Mutations in a minibinder designed against a Stieleria neptunia PDZ domain-containing protein

The starting design is a 71-residue minibinder that lays two helices, a strand and several loops against its target, a PDZ domain-containing protein from Stieleria neptunia. All structures and binding effects described here are computed predictions, and none is an experimental finding.

Target sequence, which may be one domain of the protein: MSLRICSILCLIAVLVSRSDAVEPVTSKRPVLGVAGVLYEFSTNNDTGVLVTNVIPGFPATNLWEVKGKPDGQKFKLVPDQDVIVEIDKIAIKNFHQLREYLRSLTQTKPEVPIVIVPKVGGERKQYFTQLVVTP

Starting design: QRPSRRERRRVRRRLRRFIRYLARYPENERFRRRLERALEEDTYEYEEDEEGGGYRFWLPADGEAFDFPPP

Co-folded model of the target and the binder:
């Protein structure tokens, strides 16, 4: 993961995009509120994001289990146990893909399915969350 | 393009703000301390969102990544 960082190409892209007269984007993309690492399941070579921290005040601590019932019981992702494998029905193999999904959102999504698999002996679990885009 | 001193100061200020946010929550103390050390030792890496919204940070020694909210 280290090599993509030195590509301060984000700044180069800014200069090139600014010559296209793109102006300051003020919208804020959603943050799920997790820190995580790449995790490889030993049984089938699939990968996902093993959650290593959940950040209070963000969606990862405020999930619900029943579609259409956001006011029900709340759940949070469990650090060092829960592996994120899918969001919005899109497979998530690593943190970059999770970030790219969140960056792709241009409007608030009030109910997004998230699928996790506990790293030890767990079944897939589906939760829902709200992902907010602030204009 | 190379990051300016002003950009580095902005990024570091954002990371400090996040660290202060985490200080409210005992359950994140270990993570907060790791971020403080990374800030002190300048061992974190970051990538700015192309659309100018936010930053992705990671701690290369651990392979751990996380996002900030945009400013």
């Amino acid at each position: 993961m280290s090599l993509r960082i030195c590509s301060i190409l984000c700044l180069i892209a800014v200069l090139v995009s600014r010559s296209d007269a793109v102006e300051p984007v003020t919208s804020k993309r959603p943050v799920l509120g997790v820190a995580g690492v790449l995790y490889e399941f030993s049984t089938n070579n699939d990968t996902g994001v093993l959650v290593t921290n959940v950040i209070p005040g963000f969606p990862a601590t405020n999930l619900w289990e029943v579609k259409g019932k956001p006011d029900g019981q709340k759940f949070k992702l469990v650090p060092d146990q829960d592996v994120i494998v899918e969001i919005d029905k899109i497979a998530i193999k690593n943190f970059h893909q999770l970030r790219e999904y969140l960056r792709s959102l241009t409007q608030t999504k009030p109910e997004v399915p998230i699928v996790i698999v506990p790293k030890v002996g767990g079944e897939r679990k589906q939760y829902f969350t709200q992902l907010v885009v602030t204009p | 393009q190379r990051p300016s001193r002003r950009e580095r100061r902005r990024v570091r200020r954002r990371l400090r703000r996040f660290i202060r946010y985490l200080a409210r929550y005992p359950e994140n103390e270990r993570f907060r301390r790791r971020l403080e050390r990374a800030l002190e030792e300048d061992t974190y890496e970051y990538e700015e969102d192309e659309e100018g919204g936010g930053y992705r940070f990671w701690l290369p020694a651990d392979g751990e990544a996380f996002d900030f909210p945009p400013p």

On the binder's helical side, Phe18, Tyr21, Leu22 and Phe31 gather around target Ile55. Its third strand runs along target Ala35 to Val37, with a backbone hydrogen bond between binder Ala65 and target Gly36. Acidic loop residues meet target Arg29, Arg99 and Arg103, and the proline-rich tail reaches target Lys28, Val31 and Phe58. Each step mutates the current lead, the best design so far, which at first is the starting design.

Step 1 combines Y21N, F66W and P70Q. Binder Tyr21 rests on target Ile55 and Phe58 and hydrogen-bonds to the backbone of target Pro56, while binder Phe66 and Pro70 touch target Ala35 and Lys28, respectively. The variant is predicted to bind far less strongly than the current lead. It cannot be placed reliably on the target. Losing the tyrosine ring is a plausible cause, but the three effects cannot be separated.

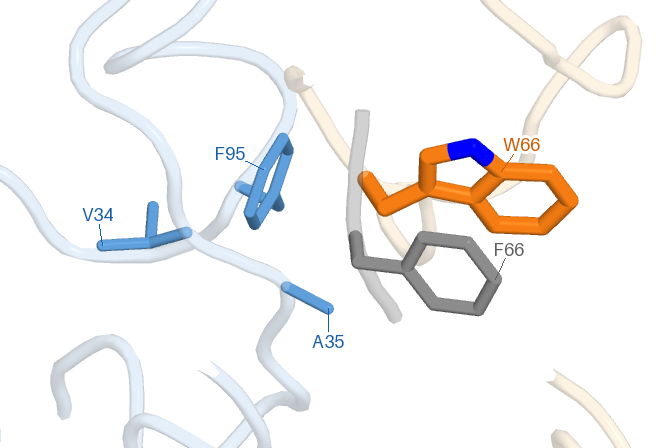
F66W near target Val34, Ala35 and Phe95, with the old side chain in gray, the new one in orange and target residues in blue. Here and below, any dashes link polar atoms that lie close in one sampled model; the description keeps to bonds found in a majority of the models.

Step 2 introduces D67A, F68K and P70H. Binder Asp67 touches target Phe95 and forms a salt bridge with target Arg99, binder Phe68 grazes target Val31, and binder Pro70 lies against target Lys28. Predicted binding deteriorates sharply, and no dependable pose emerges. Removing an acid and adding a lysine may together suit this basic surface poorly.

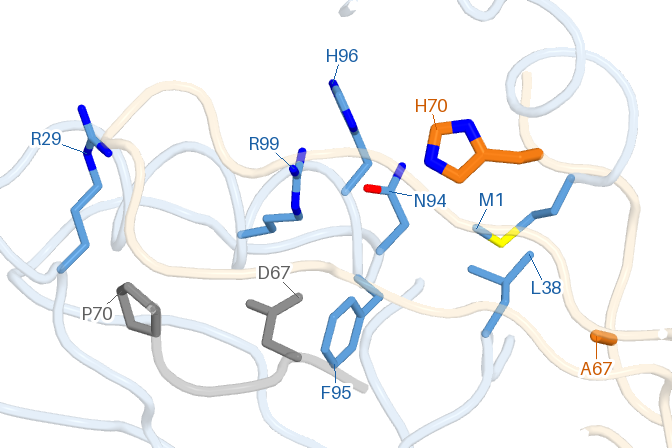
D67A and P70H laid onto the earlier pose, with target residues including Arg29, Phe95 and Arg99.

Step 3 makes Q1M, F31L and A65V. Binder Gln1 has no stable contact, binder Phe31 covers target Ala35, Asn53 and Ile55, and binder Ala65 meets target Gly36 and Phe95. Binding is expected to be severely impaired. Binder Val65 keeps the alanine's contacts, but Leu31 reaches only target Asn53. The pose shifts, and binder Asn28 loses its hydrogen bond to the backbone of target Val54, although new contacts form with target Pro56 and Arg29. Poorer hydrophobic coverage by leucine may contribute.

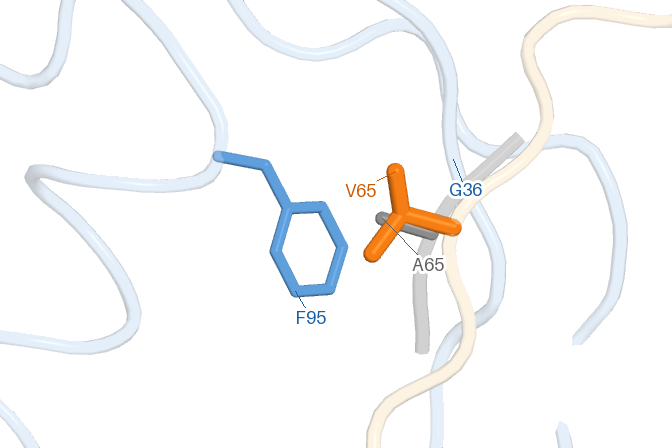
A65V beside target Gly36 and Phe95.

Step 4, E51R, reverses the charge of a binder loop residue that forms a salt bridge with target Arg29. In the model, the variant seems to bind about as strongly as the current lead, which is retained. Binder Arg51 sits near the like charges of target Arg29 and Arg103, the pose moves, and the tail loses some packing. Tolerance of this reversal suggests that the original salt bridge adds little.

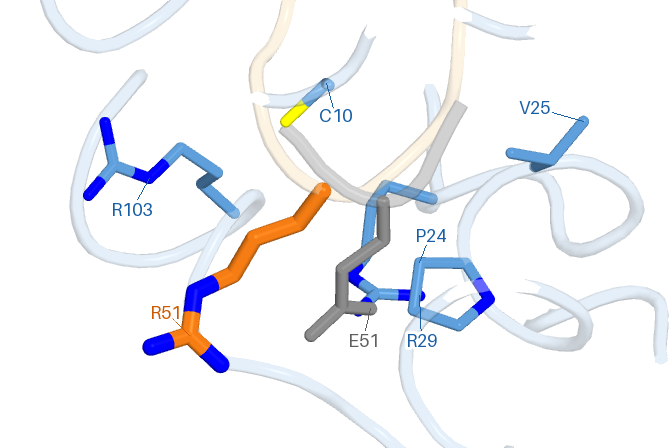
E51R with target residues including Val25, Arg29 and Arg103.

Step 5, Y21F, removes the hydroxyl from the binder tyrosine that contacts target Ile55, Pro56 and Phe58. Computed binding deteriorates relative to the current lead. The hydrogen bond is gone, and in the shifted pose the ring only brushes target Ile55 and Pro56, while binder Pro70 meets target Phe58. The hydroxyl probably anchors the ring where it can pack well.

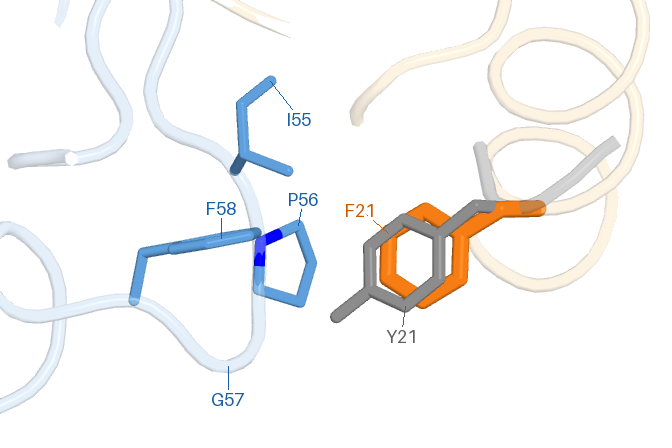
Y21F beside target Ile55, Pro56, Gly57 and Phe58.

Step 6, Y25R, replaces a binder loop tyrosine that lies against target Pro56. Predicted binding is greatly impaired, and the binder's placement becomes uncertain. Aromatic rings stack well on proline, and a flexible, charged arginine is probably a poor substitute.

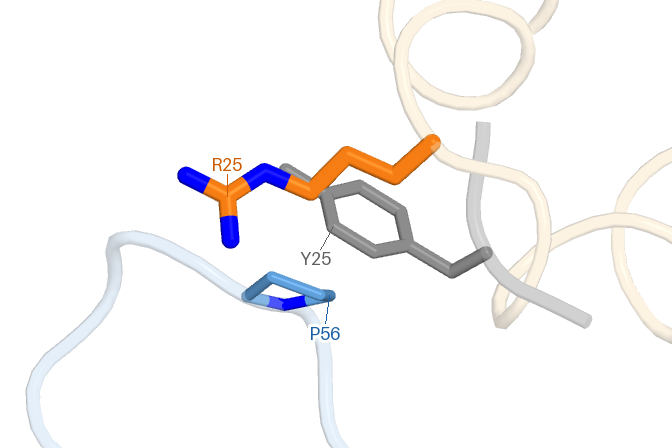
Y25R beside target Pro56.

Step 7, E64D, shortens a binder strand residue that touches target Ala35 and Val37 and hydrogen-bonds to target Thr52. The variant is predicted to bind less strongly than the current lead. Binder Asp64 keeps the hydrogen bond but loses the packing as the pose shifts. Glutamate's extra methylene apparently lets it serve both roles.

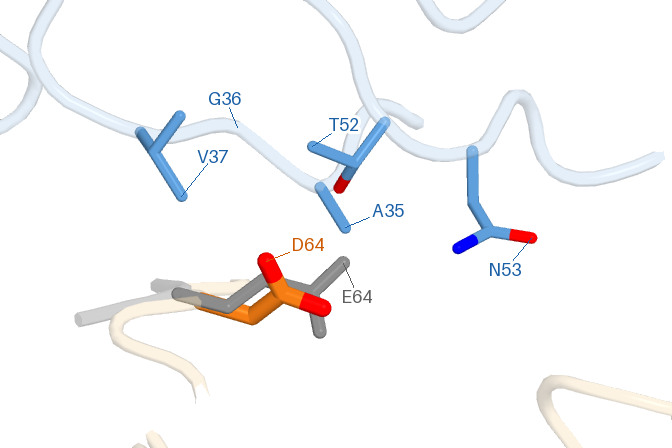
E64D with target residues including Ala35, Val37 and Thr52.

Step 8 combines E48R, A65G and D67P. Binder Glu48 has no lasting contact, binder Ala65 pairs with target Gly36, and binder Asp67 pairs with target Arg99; the latter two binder residues also touch target Phe95. Modelled binding falls steeply, leaving no trustworthy pose. Glycine and proline both tend to disfavor regular strands, so the pairing with the target may be disrupted.

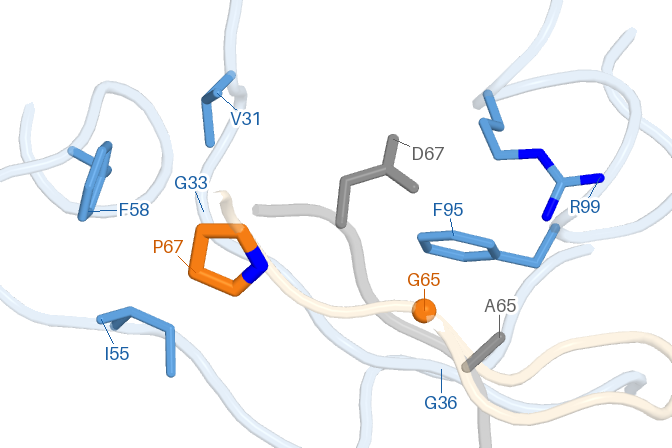
D67P and A65G with target residues including Gly36, Phe95 and Arg99.

Step 9, E51G, removes the binder side chain that bridges to target Arg29. Predicted binding is improved, and the variant becomes the current lead. Binder Gly51 makes no stable contact, but the pose shifts and binder Asp49 gains a salt bridge with target Arg99. A more flexible loop may let this neighboring acid find a better position.

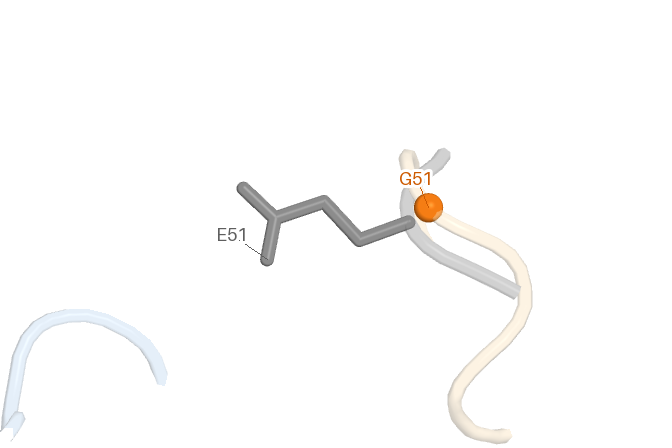
E51G with the old binder laid onto the new pose and no target residue near enough to draw.

Step 10, D62G, alters a binder loop residue that only grazes target Val37. The variant is expected to bind less strongly than the current lead. Glycine keeps that marginal contact, and binder Arg56 gains a hydrogen bond to target His96, so the contacts do not explain the decline.

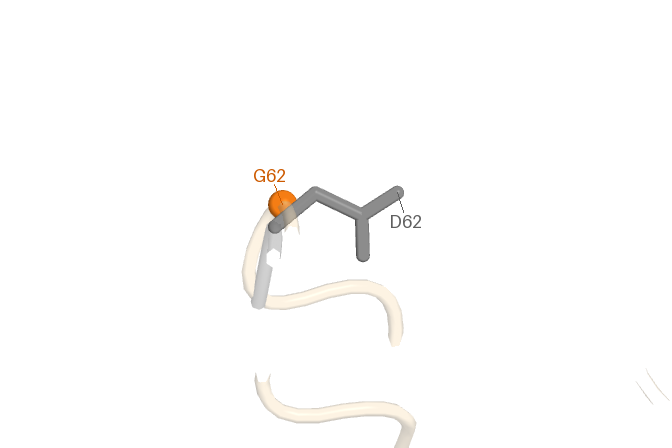
D62G with the old binder laid onto the new pose and no target residue in drawing range.

Step 11, D67E, lengthens the binder acid that now touches target Val31 and bridges to target Arg99. Predicted binding holds steady, and the mutation is not kept. Binder Glu67 retains only the contact with target Val31, against which binder Pro69 also gains packing. Either the salt bridge is dispensable or the added packing offsets its loss.

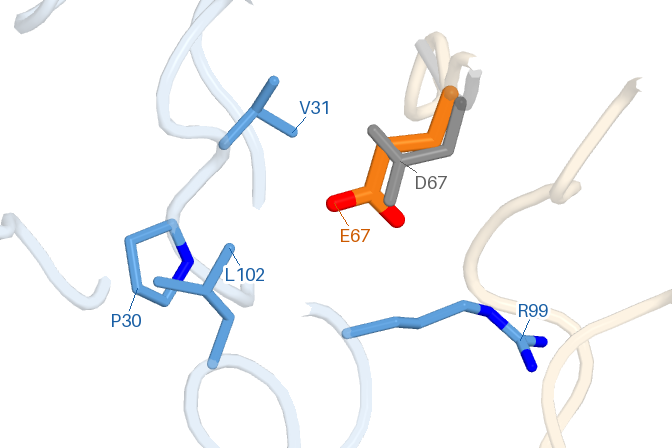
D67E with target Pro30, Val31, Arg99 and Leu102.

Step 12, R56Y, changes a residue of the binder's second strand that lies against target Phe95 and Arg99. Computed binding is improved, and this variant becomes the current lead. Binder Tyr56 keeps both contacts, while the salt bridge to target Arg99 passes from binder Asp67 to binder Glu47. A neutral ring probably provides the packing without placing one positive charge beside another.

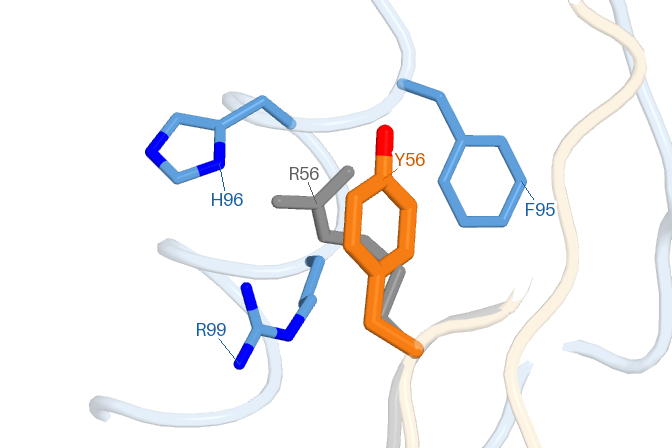
R56Y near target Phe95, His96 and Arg99, with the old binder laid onto the new pose.

Step 13 makes V11Y, N28S and F57V. Of the three binder residues, only Asn28 engages the target steadily, through a hydrogen bond to the backbone of target Val54. The model suggests weaker binding than for the current lead. Binder Ser28 merely brushes target Pro56, and binder Tyr21 and Leu22 lose their packing against target Ile55. Serine may be too short for the hydrogen bond, although its effect is not isolated.

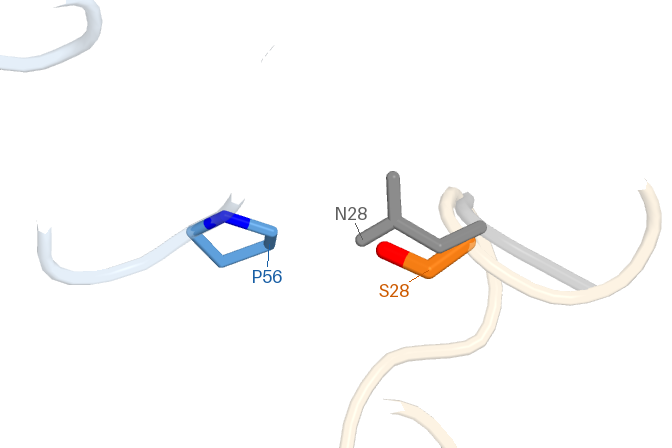
N28S near target Pro56, with the old binder laid onto the new pose.

Step 14 combines V11Y, R14H and Y46F, all at binder positions without persistent target contact. Predicted binding deteriorates. The new residues make no steady contact either, so the interface offers no explanation.

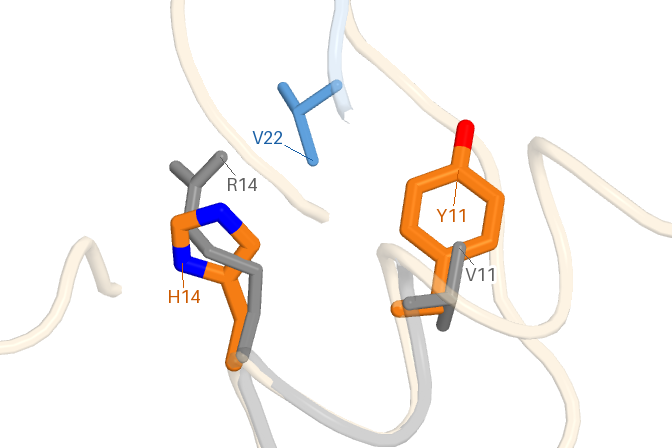
R14H and V11Y with target Val22, the old binder laid onto the new pose.

Step 15 repeats D62G in the lead that now carries Tyr56, where binder Asp62 still grazes target Val37. Binding is again predicted to be impaired. Binder Tyr21 loses its packing against target Phe58, and target Asn53 hydrogen-bonds to binder Asn28 in place of binder Glu64. Since the contact at position 62 is unchanged both times, the aspartate may act by shaping the loop before the third strand.

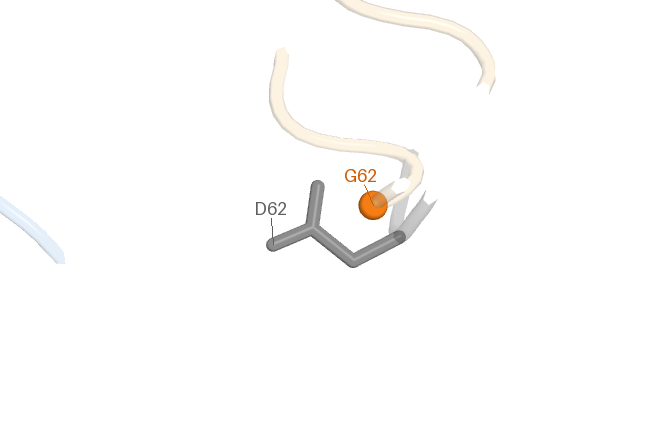
D62G, with no target residue close enough to be drawn.

Step 16 tests V11Y alone, at a site in the binder's first helix with no stable target contact. The variant is computed to bind less strongly than the current lead. Binder Tyr11 gains no contact, but the pose shifts, perhaps because the bulky ring disturbs the binder's own packing. This mutation could account for some of the losses in steps 13 and 14.

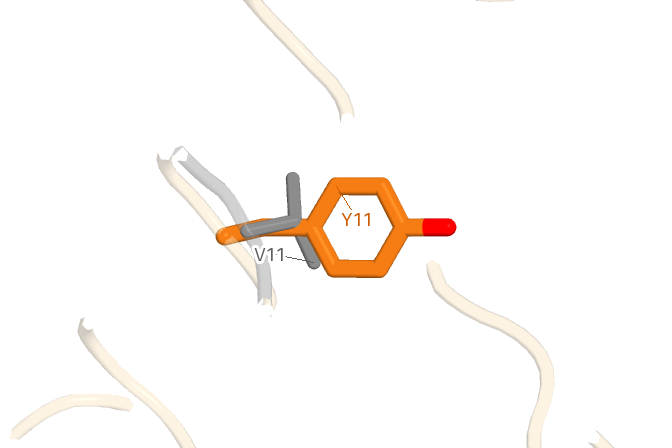
V11Y with the old binder laid onto the new pose and no target residue near enough to show.

Step 17 introduces Y21V, D49K and E50Q. Binder Tyr21 contacts target Ile55, Pro56 and Phe58, binder Asp49 bridges to target Arg29 and Arg99 and touches target Arg103, and binder Glu50 has no steady partner. Predicted binding deteriorates greatly, with no reliable placement. Losing the aromatic anchor and putting a lysine among arginines are both plausible causes.

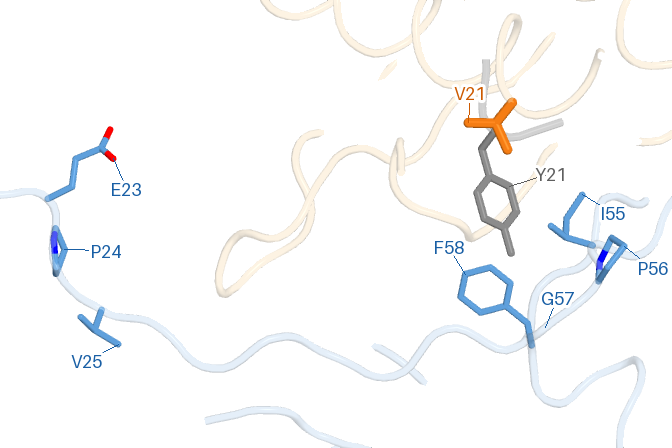
Y21V with target residues including Ile55, Pro56 and Phe58.

Step 18 combines R14H, A61E and D67S. Binder Arg14 and Ala61 have no lasting contacts, and binder Asp67 by now only skims target Val31, Phe95 and Leu102. Modelled binding is improved, and all three mutations are kept. Binder His14 and Glu61 make no steady contact, Ser67 lightly touches target Val31 and Phe95, and binder Phe68 newly settles against target Phe58. That packing may explain the gain, but no single mutation can be credited.

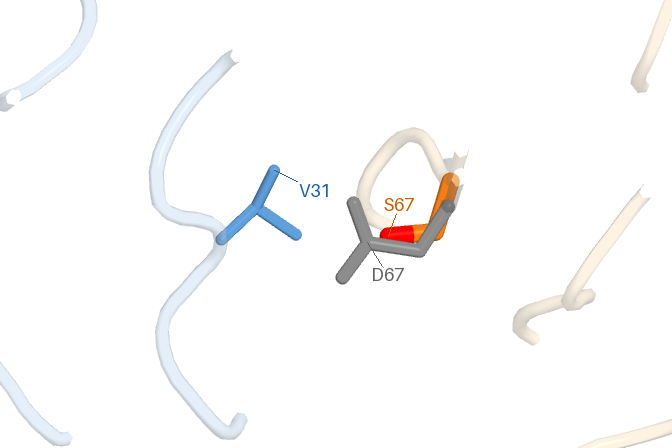
D67S near target Val31, with the old binder laid onto the new pose.

The best design overall carries R14H, E51G, R56Y, A61E and D67S. It is predicted to bind far better than the starting design, and its interface is modelled with confidence.

Final design: QRPSRRERRRVRRHLRRFIRYLARYPENERFRRRLERALEEDTYEYEEDEGGGGYYFWLPEDGEAFSFPPP

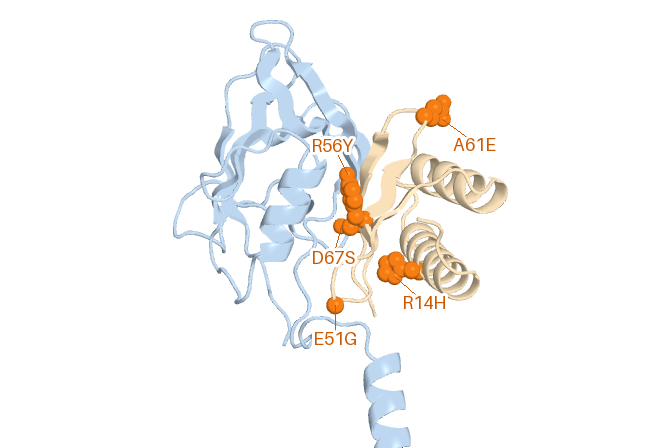
The final complex, with the target in pale blue, the binder in pale orange and side chains that differ from the start as orange spheres.

The predictions favor a binder that covers target Ile55, Pro56 and Phe58 with aromatic and hydrophobic side chains, here Phe18, Tyr21, Leu22, Tyr25, Phe31, Phe68 and Pro69. Single mutations support tyrosine at binder positions 21 and 25, with the hydroxyl mattering at 21, and binder Asn28 adds a hydrogen bond to the nearby target backbone. Along target Ala35 to Val37, the favored binder pairs its backbone through Ala65 and packs with Phe66 and a full-length Glu64. Near target Phe95, Arg99 and Arg103, it has a neutral aromatic at position 56, acids at 47 and 49, and glycine at 51, while an acid at 67 is dispensable. The predictions disfavor trimming the aromatic contacts, shortening binder Glu64, and placing glycine at binder position 62 or tyrosine at 11, even though those two sites have little or no contact with the target.